# Mutating a nanobody against an extradiol dioxygenase subunit

Target sequence: MGKIVGAFAMSHQLGSPAGVEEQSERVFQGMREIGRRIRALDPDVLVIITSDHLSNFSLTTPAPFAVGTAAAFHPLGDMGLPRDPVPGAPGFAEGLLAFAQERGVAIDRADPIQPDHGVMIPLGIVDPERRFPAVPLYVNTVFYPEPRPADCRRLGELVRDYVTQSPDGARVVLLAGGGLSHWVGTPQEGAVNAPWDRAFLADMLAGDLDALAARDNATILDVAGNGGLEVNAWIVLAAAVPGARGECLFYEAMPTWATGMAGVEMRLG

Starting nanobody (VHH) sequence: QVQLVESGGGLVQPGRSLRLSCAASGYDDGFIWLAWYRQAPGKQRELVASITIGVGTEYADSVKGRFTISRDNGKNTVYLQMNSLKPEDTAVYYCNVEATSYWGQGTQVTVSS

Predicted structure:
Amino acid sequence: MGKIVGAFAMSHQLGSPAGVEEQSERVFQGMREIGRRIRALDPDVLVIITSDHLSNFSLTTPAPFAVGTAAAFHPLGDMGLPRDPVPGAPGFAEGLLAFAQERGVAIDRADPIQPDHGVMIPLGIVDPERRFPAVPLYVNTVFYPEPRPADCRRLGELVRDYVTQSPDGARVVLLAGGGLSHWVGTPQEGAVNAPWDRAFLADMLAGDLDALAARDNATILDVAGNGGLEVNAWIVLAAAVPGARGECLFYEAMPTWATGMAGVEMRLG
Amino acid sequence: QVQLVESGGGLVQPGRSLRLSCAASGYDDGFIWLAWYRQAPGKQRELVASITIGVGTEYADSVKGRFTISRDNGKNTVYLQMNSLKPEDTAVYYCNVEATSYWGQGTQVTVSS
Repeated sequence: MGKIVGAFAMSHQLGSPAGVEEQSERVFQGMREIGRRIRALDPDVLVIITSDHLSNFSLTTPAPFAVGTAAAFHPLGDMGLPRDPVPGAPGFAEGLLAFAQERGVAIDRADPIQPDHGVMIPLGIVDPERRFPAVPLYVNTVFYPEPRPADCRRLGELVRDYVTQSPDGARVVLLAGGGLSHWVGTPQEGAVNAPWDRAFLADMLAGDLDALAARDNATILDVAGNGGLEVNAWIVLAAAVPGARGECLFYEAMPTWATGMAGVEMRLG
Repeated sequence: QVQLVESGGGLVQPGRSLRLSCAASGYDDGFIWLAWYRQAPGKQRELVASITIGVGTEYADSVKGRFTISRDNGKNTVYLQMNSLKPEDTAVYYCNVEATSYWGQGTQVTVSS
């Protein structure tokens, strides 16, 4: 039987430390610590729960979720990121699709794809040597109608059930990326809603799945920004490890980075 | 603890080039943010160039188009290629990683006729 051996979430925005050096150092240290912990766990599969930034999504699926099934991914190279191939886990990914189909959960196959920075920034931080087969698990945060927080809870529960029933005994790490509050391409770009971020984190750290899933996308858009929808990836993560409580490694409200920057580990019991 | 060792400085004439290197040690993990700063006599240390994983490179206006920051991921080494050097580029150059408060000794660059 398989096992989720680690569960982590972090923002994937980065900016200049100029004028915010002490906050930046804490963010970099926290991100590197997440990377160290993941590498020490030495997983068989790294599942990256993330969003696509109009790079592959318009070419792949109308479904609320998609999973990358290729044996190797060839990154897009956006933002000057490395293009070196990323090993995939096609058996794991195809198994997840079949498992979801049997249970009426809509996940599309994402193949072909060229992963953008939503995959490659977290990967560069946590697995720069490409030691671990990666599985991108996409949450639609861009196209109406986006999956609701309750739909993301159900996906997380499905991922947990799939992993624990896996006959291969795979050791899996889940890494959610994005968030917290931020606005993209609007007049509010640069704003951060720190009180909202801290309230979301409190629910994450408590493992309060009912509170997390009760959130509403229209409210998130209004008070945390269109980029704030990326917290739905965090909800998938939390739901995959029910009963876990979180450790906050960092939180920094960073308007110069246009994001409420956070990183957590969900401590497995 | 992070240790930073800068090298490649020297005395050169205006219009010439130098390539600076920085070896960073103290941990094996990949760095997220790498930068070059410089400090001229009597002035504050200023950011010259940086690389942020996922974002790319940034340059001070005074060096844009002339300087190029790069890195070698396999060796935790960061470089600064400095072309078309001017007397106002004269400074001690320091590297930095991840906005840490640790600094190396730096490497002197002097651009003089």

The target was a Pseudomonadota protein containing an extradiol ring-cleavage dioxygenase class III subunit B domain. The site comprised a helical face running from Glu21 to Arg39, a second helical stretch bearing Ile121 and Ile125, and nearby loops carrying Leu14, Pro17 and Pro128. Numbering is sequential along each chain and follows no antibody scheme.

All structures and outcomes were computed rather than measured, with each effect judged by comparing predicted interfaces. Each trial was built on the best design so far, called the reference, and only improvements were carried forward.

## Trial 1: V55A

Binder Val55, in CDR2, rested against target Leu14. The predicted grip of the V55A variant neither tightened nor loosened appreciably, so the starting design remained the reference. Alanine only grazed target Gly80, and binder Glu98 lost its packing on target Arg32. The valine contact apparently contributed little.

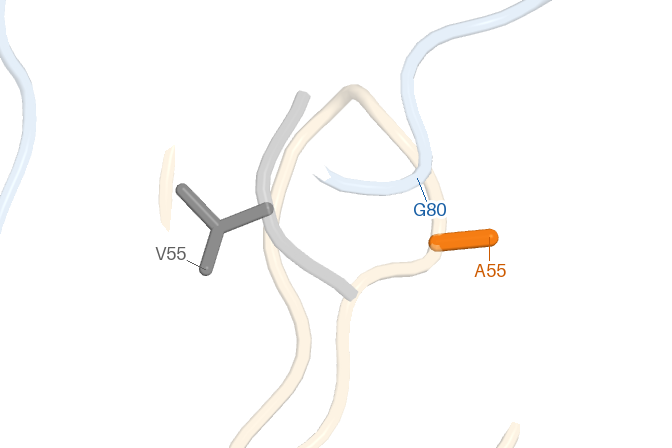
V55A near target Gly80, with the old binder laid onto the new pose, the old side chain gray, the new one orange and target residues blue. The close-ups each come from a single predicted structure, whose polar contacts are dashed; the text counts only contacts that most of the models share.

## Trial 2: A99L

Binder Ala99, in CDR3, touched target Phe28. In the A99L variant, predicted recognition of the target was better, and it became the reference. Leucine reached target Pro17, Glu21, Ser24 and Glu25 as well as Phe28, although binder Glu98 stopped packing on target Arg32. The larger side chain probably covered more nonpolar surface, which includes the carbon stems of the glutamates.

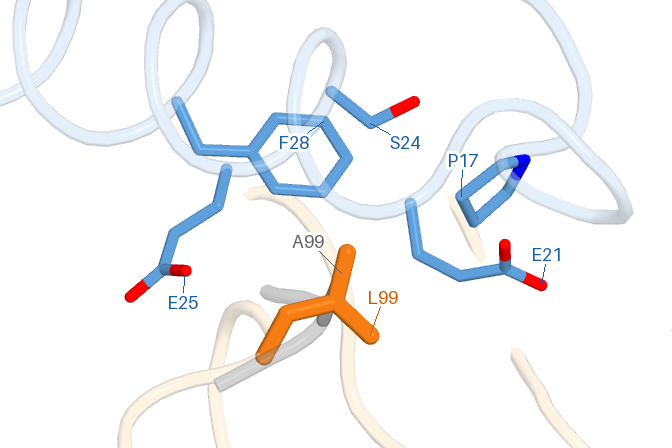
A99L beside target Pro17, Glu21, Ser24, Glu25 and Phe28.

## Trial 3: E98D

Binder Glu98, in CDR3, lay against target Phe28 and formed a salt bridge with Arg32. Under E98D, predicted affinity went up, and the mutation was kept.

Aspartate retained both interactions and also packed on target Arg32. CDR1 contacts shifted too. Binder Asp28 gained packing and a salt bridge with that arginine. Binder Asp29 gained a backbone hydrogen bond to target Arg39, but lost its salt bridge with Arg36 and its packing on Arg32 and Arg39. The shorter acid may have let both loops settle more favorably against the helix.

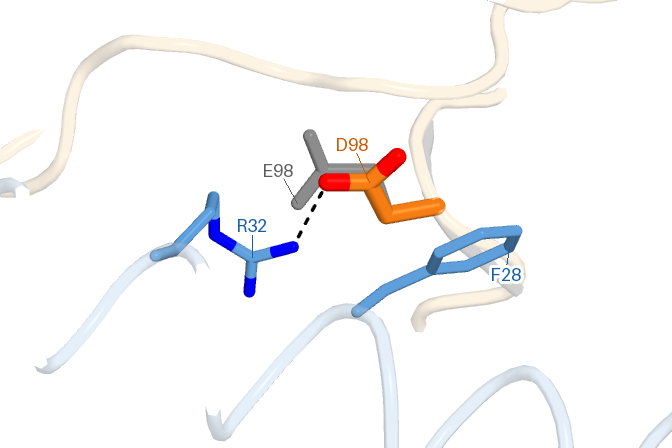
E98D beside target Phe28 and Arg32.

## Trial 4: I53V

Binder Ile53, in CDR2, contacted target Leu14 and Ile121. The sequence containing I53V was predicted to bind more loosely and was set aside. Valine kept the Leu14 contact but fell short of Ile121, suggesting that this hydrophobic patch needed isoleucine's extra reach.

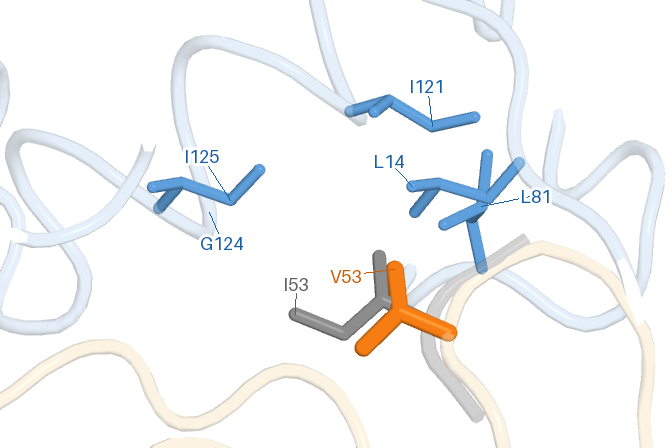
I53V with target Leu14, Leu81, Ile121, Gly124 and Ile125.

## Trial 5: D28A

Binder Asp28, in CDR1, leaned on target Arg32 and formed salt bridges with Arg32 and Arg36. The predicted consequence of D28A was roughly preserved binding, and the reference stood. Alanine made no lasting contact with the target. Exposed salt bridges often yield little net benefit because water competes for the charges, which may explain the tolerance here.

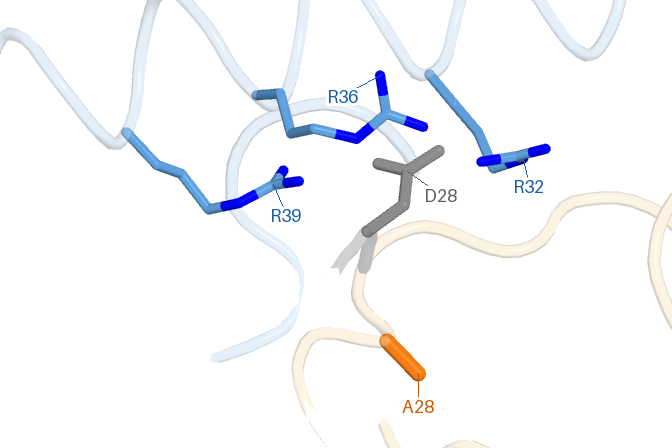
D28A near target Arg32, Arg36 and Arg39.

## Trial 6: G30Q and L34M

Both positions lay in the binder's CDR1. Gly30 brushed target Arg32, Gly124, Ile125 and Pro128, while Leu34 had no stable contact. With G30Q and L34M adopted, the target was expected to be held more tightly, and the pair entered the reference.

Gln30 packed against target Ile125 and Pro128, while Met34 made no consistent contact. Binder Asp28 exchanged its interactions with target Arg32 and Arg36 for a backbone hydrogen bond to Arg39, and binder Asp29 now packed on Arg32 and Arg36. Glutamine may have filled a gap, or methionine may have adjusted the loop indirectly. Neither mutation was tested alone.

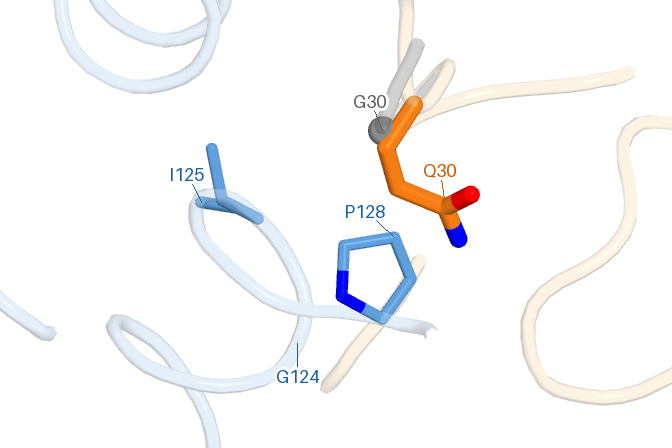
G30Q beside target Gly124, Ile125 and Pro128.

## Trial 7: D98E and L99A

Binder Asp98 lay against target Phe28 and Arg32, forming a salt bridge with the arginine, and binder Leu99 contacted target Pro17, Glu21 and Glu25. The modelled grip of the D98E/L99A variant loosened greatly, and it was discarded.

The restored starting residues touched the same partners, but the pose shifted. Binder Asp28 lost its hydrogen bond and salt bridge to target Arg39, and binder Ile53 left target Leu14. These CDR3 positions seemed to influence how the whole nanobody sat, although this trial could not separate their effects.

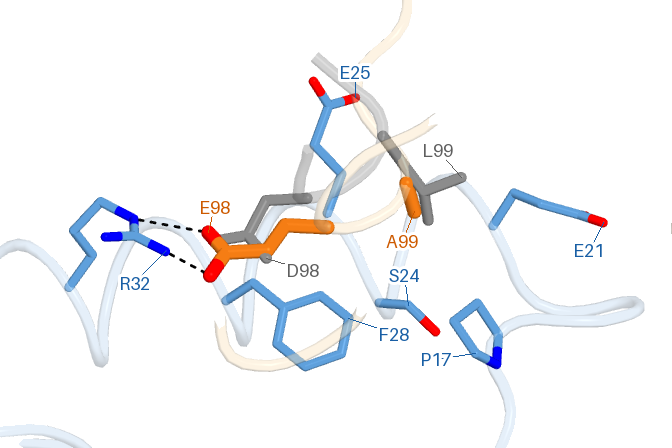
D98E and L99A with target Pro17, Glu21, Ser24, Glu25, Phe28 and Arg32.

## Trial 8: Q30D and L99S

Binder Gln30 rested on target Ile125 and Pro128, and binder Leu99 on target Pro17, Glu21 and Glu25. In the Q30D/L99S variant, predicted recognition was far poorer, so neither mutation was kept.

Asp30 only skimmed target Arg32 and Pro128. Ser99 touched target Pro17, Ser24, Glu25 and Phe28 and hydrogen-bonded to the Glu21 backbone. The pose moved, bringing binder Tyr27 and Ile32 against target Arg32 while breaking the links from binder Asp28 to target Arg39 and from binder Ile53 to target Leu14. Either smaller, more polar side chain could have been a poor match for nonpolar surface.

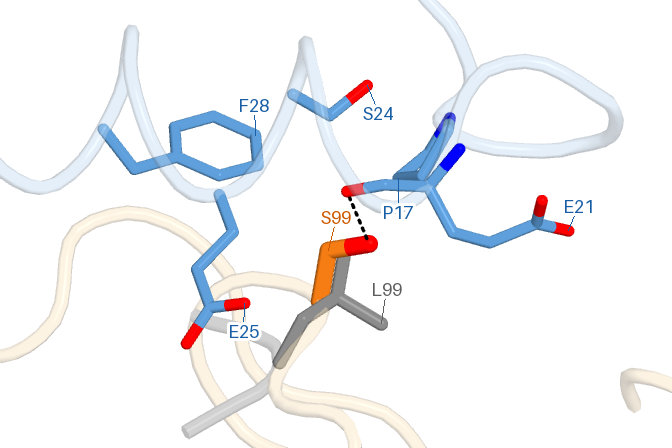
L99S beside target Pro17, Glu21, Ser24, Glu25 and Phe28.

## Trial 9: L99I

Binder Leu99 sat against target Pro17, Glu21 and Glu25. Under L99I, computed affinity went down, and leucine stayed. Isoleucine kept the Pro17 and Glu21 contacts but traded Glu25 for Phe28. Because these isomers are similarly hydrophobic, shape probably mattered, with branching next to the backbone fitting less well.

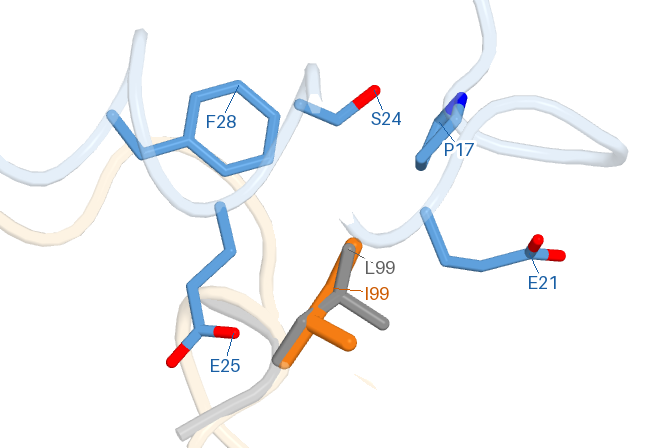
L99I beside target Pro17, Glu21, Ser24, Glu25 and Phe28.

## Trial 10: I32V and I53G

Binder Ile32, in CDR1, nestled among target Leu14, Phe28, Met31 and Ile125, while binder Ile53 also touched Leu14. The sequence containing I32V and I53G was predicted to bind much more loosely and was dropped. It gave no reliable pose from which to read contacts. Trimming both side chains plausibly hollowed out the hydrophobic center of the interface, but the share due to each was unknown.

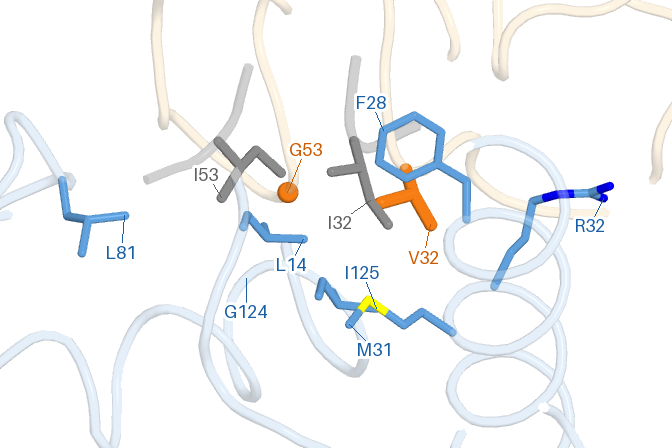
I32V and I53G with target Leu14, Phe28, Met31, Arg32, Leu81, Gly124 and Ile125.

## Trial 11: G54S and L99F

Binder Gly54, in CDR2, lightly touched target Met79, Leu81 and Ile121, and binder Leu99 contacted target Pro17, Glu21 and Glu25. The predicted consequence of G54S with L99F was greatly weakened binding, and the reference was unchanged. This variant could not be placed on the target with confidence. Serine may have disturbed the CDR2 backbone, or the aromatic ring may have been too bulky.

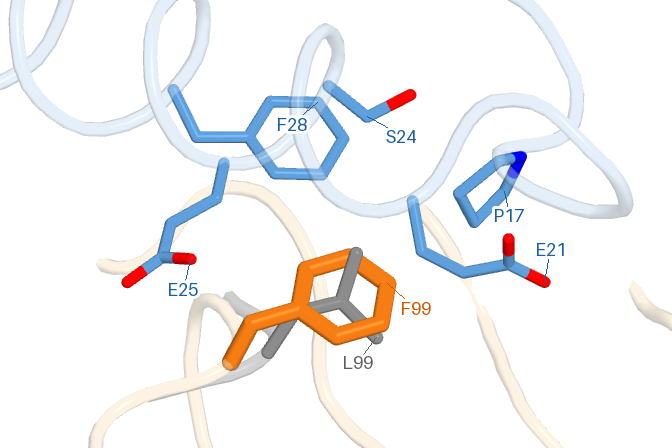
L99F with target Pro17, Glu21, Ser24, Glu25 and Phe28.

## Trial 12: F31V

Binder Phe31, in CDR1, lay against target Arg32. With F31V in place, the target was expected to be held far more weakly, so phenylalanine was retained. Valine hardly reached the arginine. Binder Tyr27 packed on it instead, and binder Asp28 lost its salt bridge with target Arg39. An aromatic face suits arginine's flat, charged end, and the ring may also have supported the shape of CDR1.

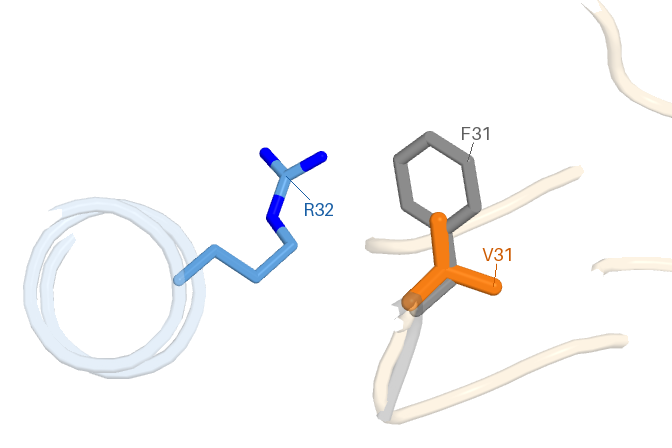
F31V near target Arg32.

## Trial 13: D98E

Binder Asp98 contacted target Phe28 and Arg32, with a salt bridge to the latter. The predicted grip of the D98E variant loosened sharply, and aspartate stayed.

Glutamate kept those interactions, but binder Leu99 lost target Glu25. Binder Asp28 lost its hydrogen bond and salt bridge to target Arg39, which paired with binder Asp29 instead. This mutation alone was thus enough for a large loss like that in trial 7. As in trial 3, the shorter acid was favored, probably through its effect on neighboring contacts.

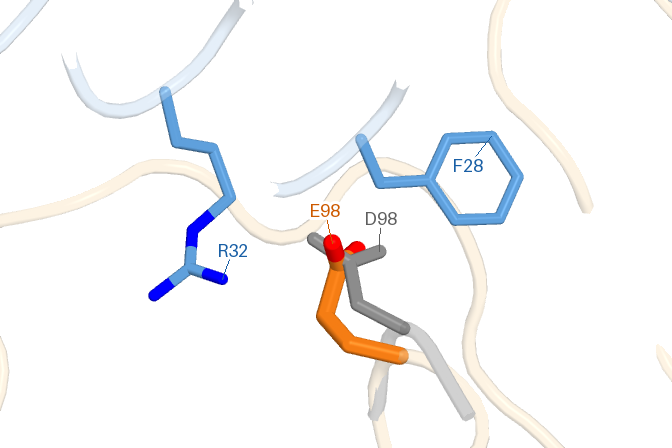
D98E beside target Phe28 and Arg32.

## Trial 14: G54M

Binder Gly54 made only glancing contact with target Met79, Leu81 and Ile121. In the G54M variant, modelled recognition was much poorer, and the mutation was rejected. Methionine merely brushed target Met79 and Leu81, while binder Ile53 gained a contact with target Gly124. These small changes did not explain so large a loss. The loop may need a backbone conformation that favors glycine, which would also fit trial 11.

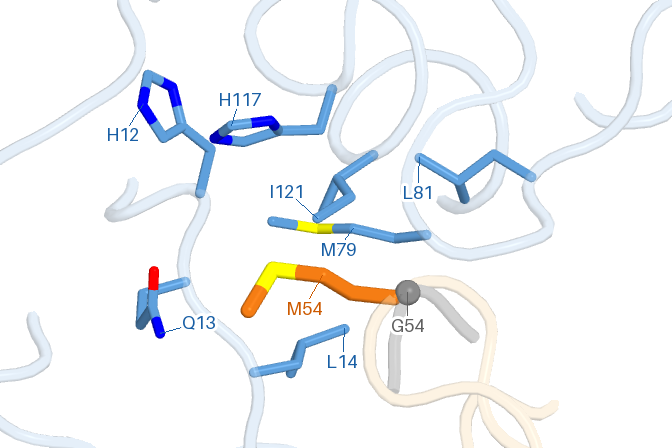
G54M with target His12, Gln13, Leu14, Met79, Leu81, His117 and Ile121.

## Trial 15: D29A

Binder Asp29, in CDR1, packed against target Arg32 and Arg36 and formed salt bridges with both. Under D29A, predicted affinity went down, and the reference stood. Alanine kept only the packing on Arg32. Unlike binder Asp28 in trial 5, this acid appeared to make useful charge pairs.

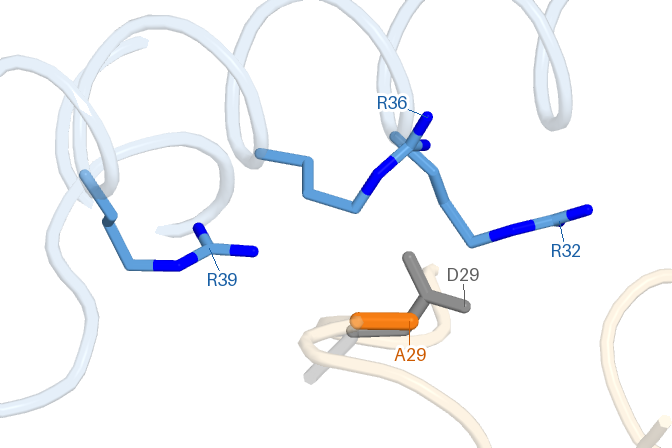
D29A near target Arg32, Arg36 and Arg39.

## The resulting design

The best design came from trial 6 and carried G30Q, L34M, E98D and A99L. It was predicted to bind far better than the starting nanobody, with a confidently modelled interface.

Final sequence: QVQLVESGGGLVQPGRSLRLSCAASGYDDQFIWMAWYRQAPGKQRELVASITIGVGTEYADSVKGRFTISRDNGKNTVYLQMNSLKPEDTAVYYCNVDLTSYWGQGTQVTVSS

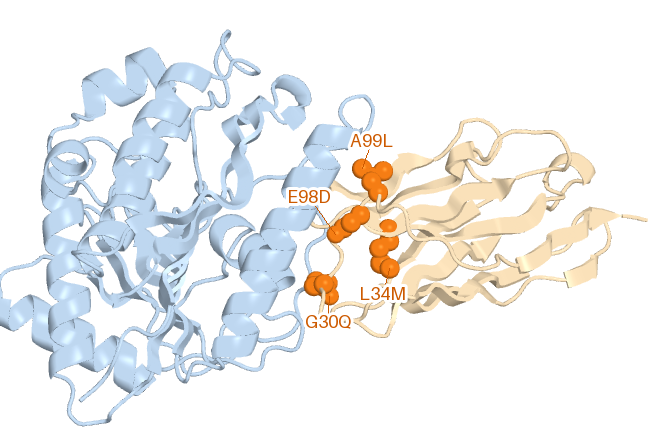
The final complex, with the target pale blue, the binder pale orange and side chains that differ from the start shown as orange spheres.

## What the target wants from a binder

The predictions favored hydrophobic packing around target Leu14, Pro17, Phe28 and Ile125. Binder Ile32 and Trp33 covered this surface, although neither was tested alone. Isoleucine was preferred to valine at binder position 53, and leucine was the best residue tried at 99, against target Pro17, Glu21 and Glu25. Binder Gln30, on target Ile125 and Pro128, was supported only together with Met34.

Along the target's arginines, the predictions favored short acids and an aromatic ring: binder Asp98 and Phe31 against Arg32, and binder Asp29 against Arg32 and Arg36. Binder positions 28 and 55 tolerated alanine in earlier references, though Asp28's later link to target Arg39 was missing in several poorer variants.

The predictions argued against lengthening binder Asp98, removing the charge at 29 or the ring at 31, shortening Ile53, swapping Leu99 for isoleucine, or adding bulk at Gly54.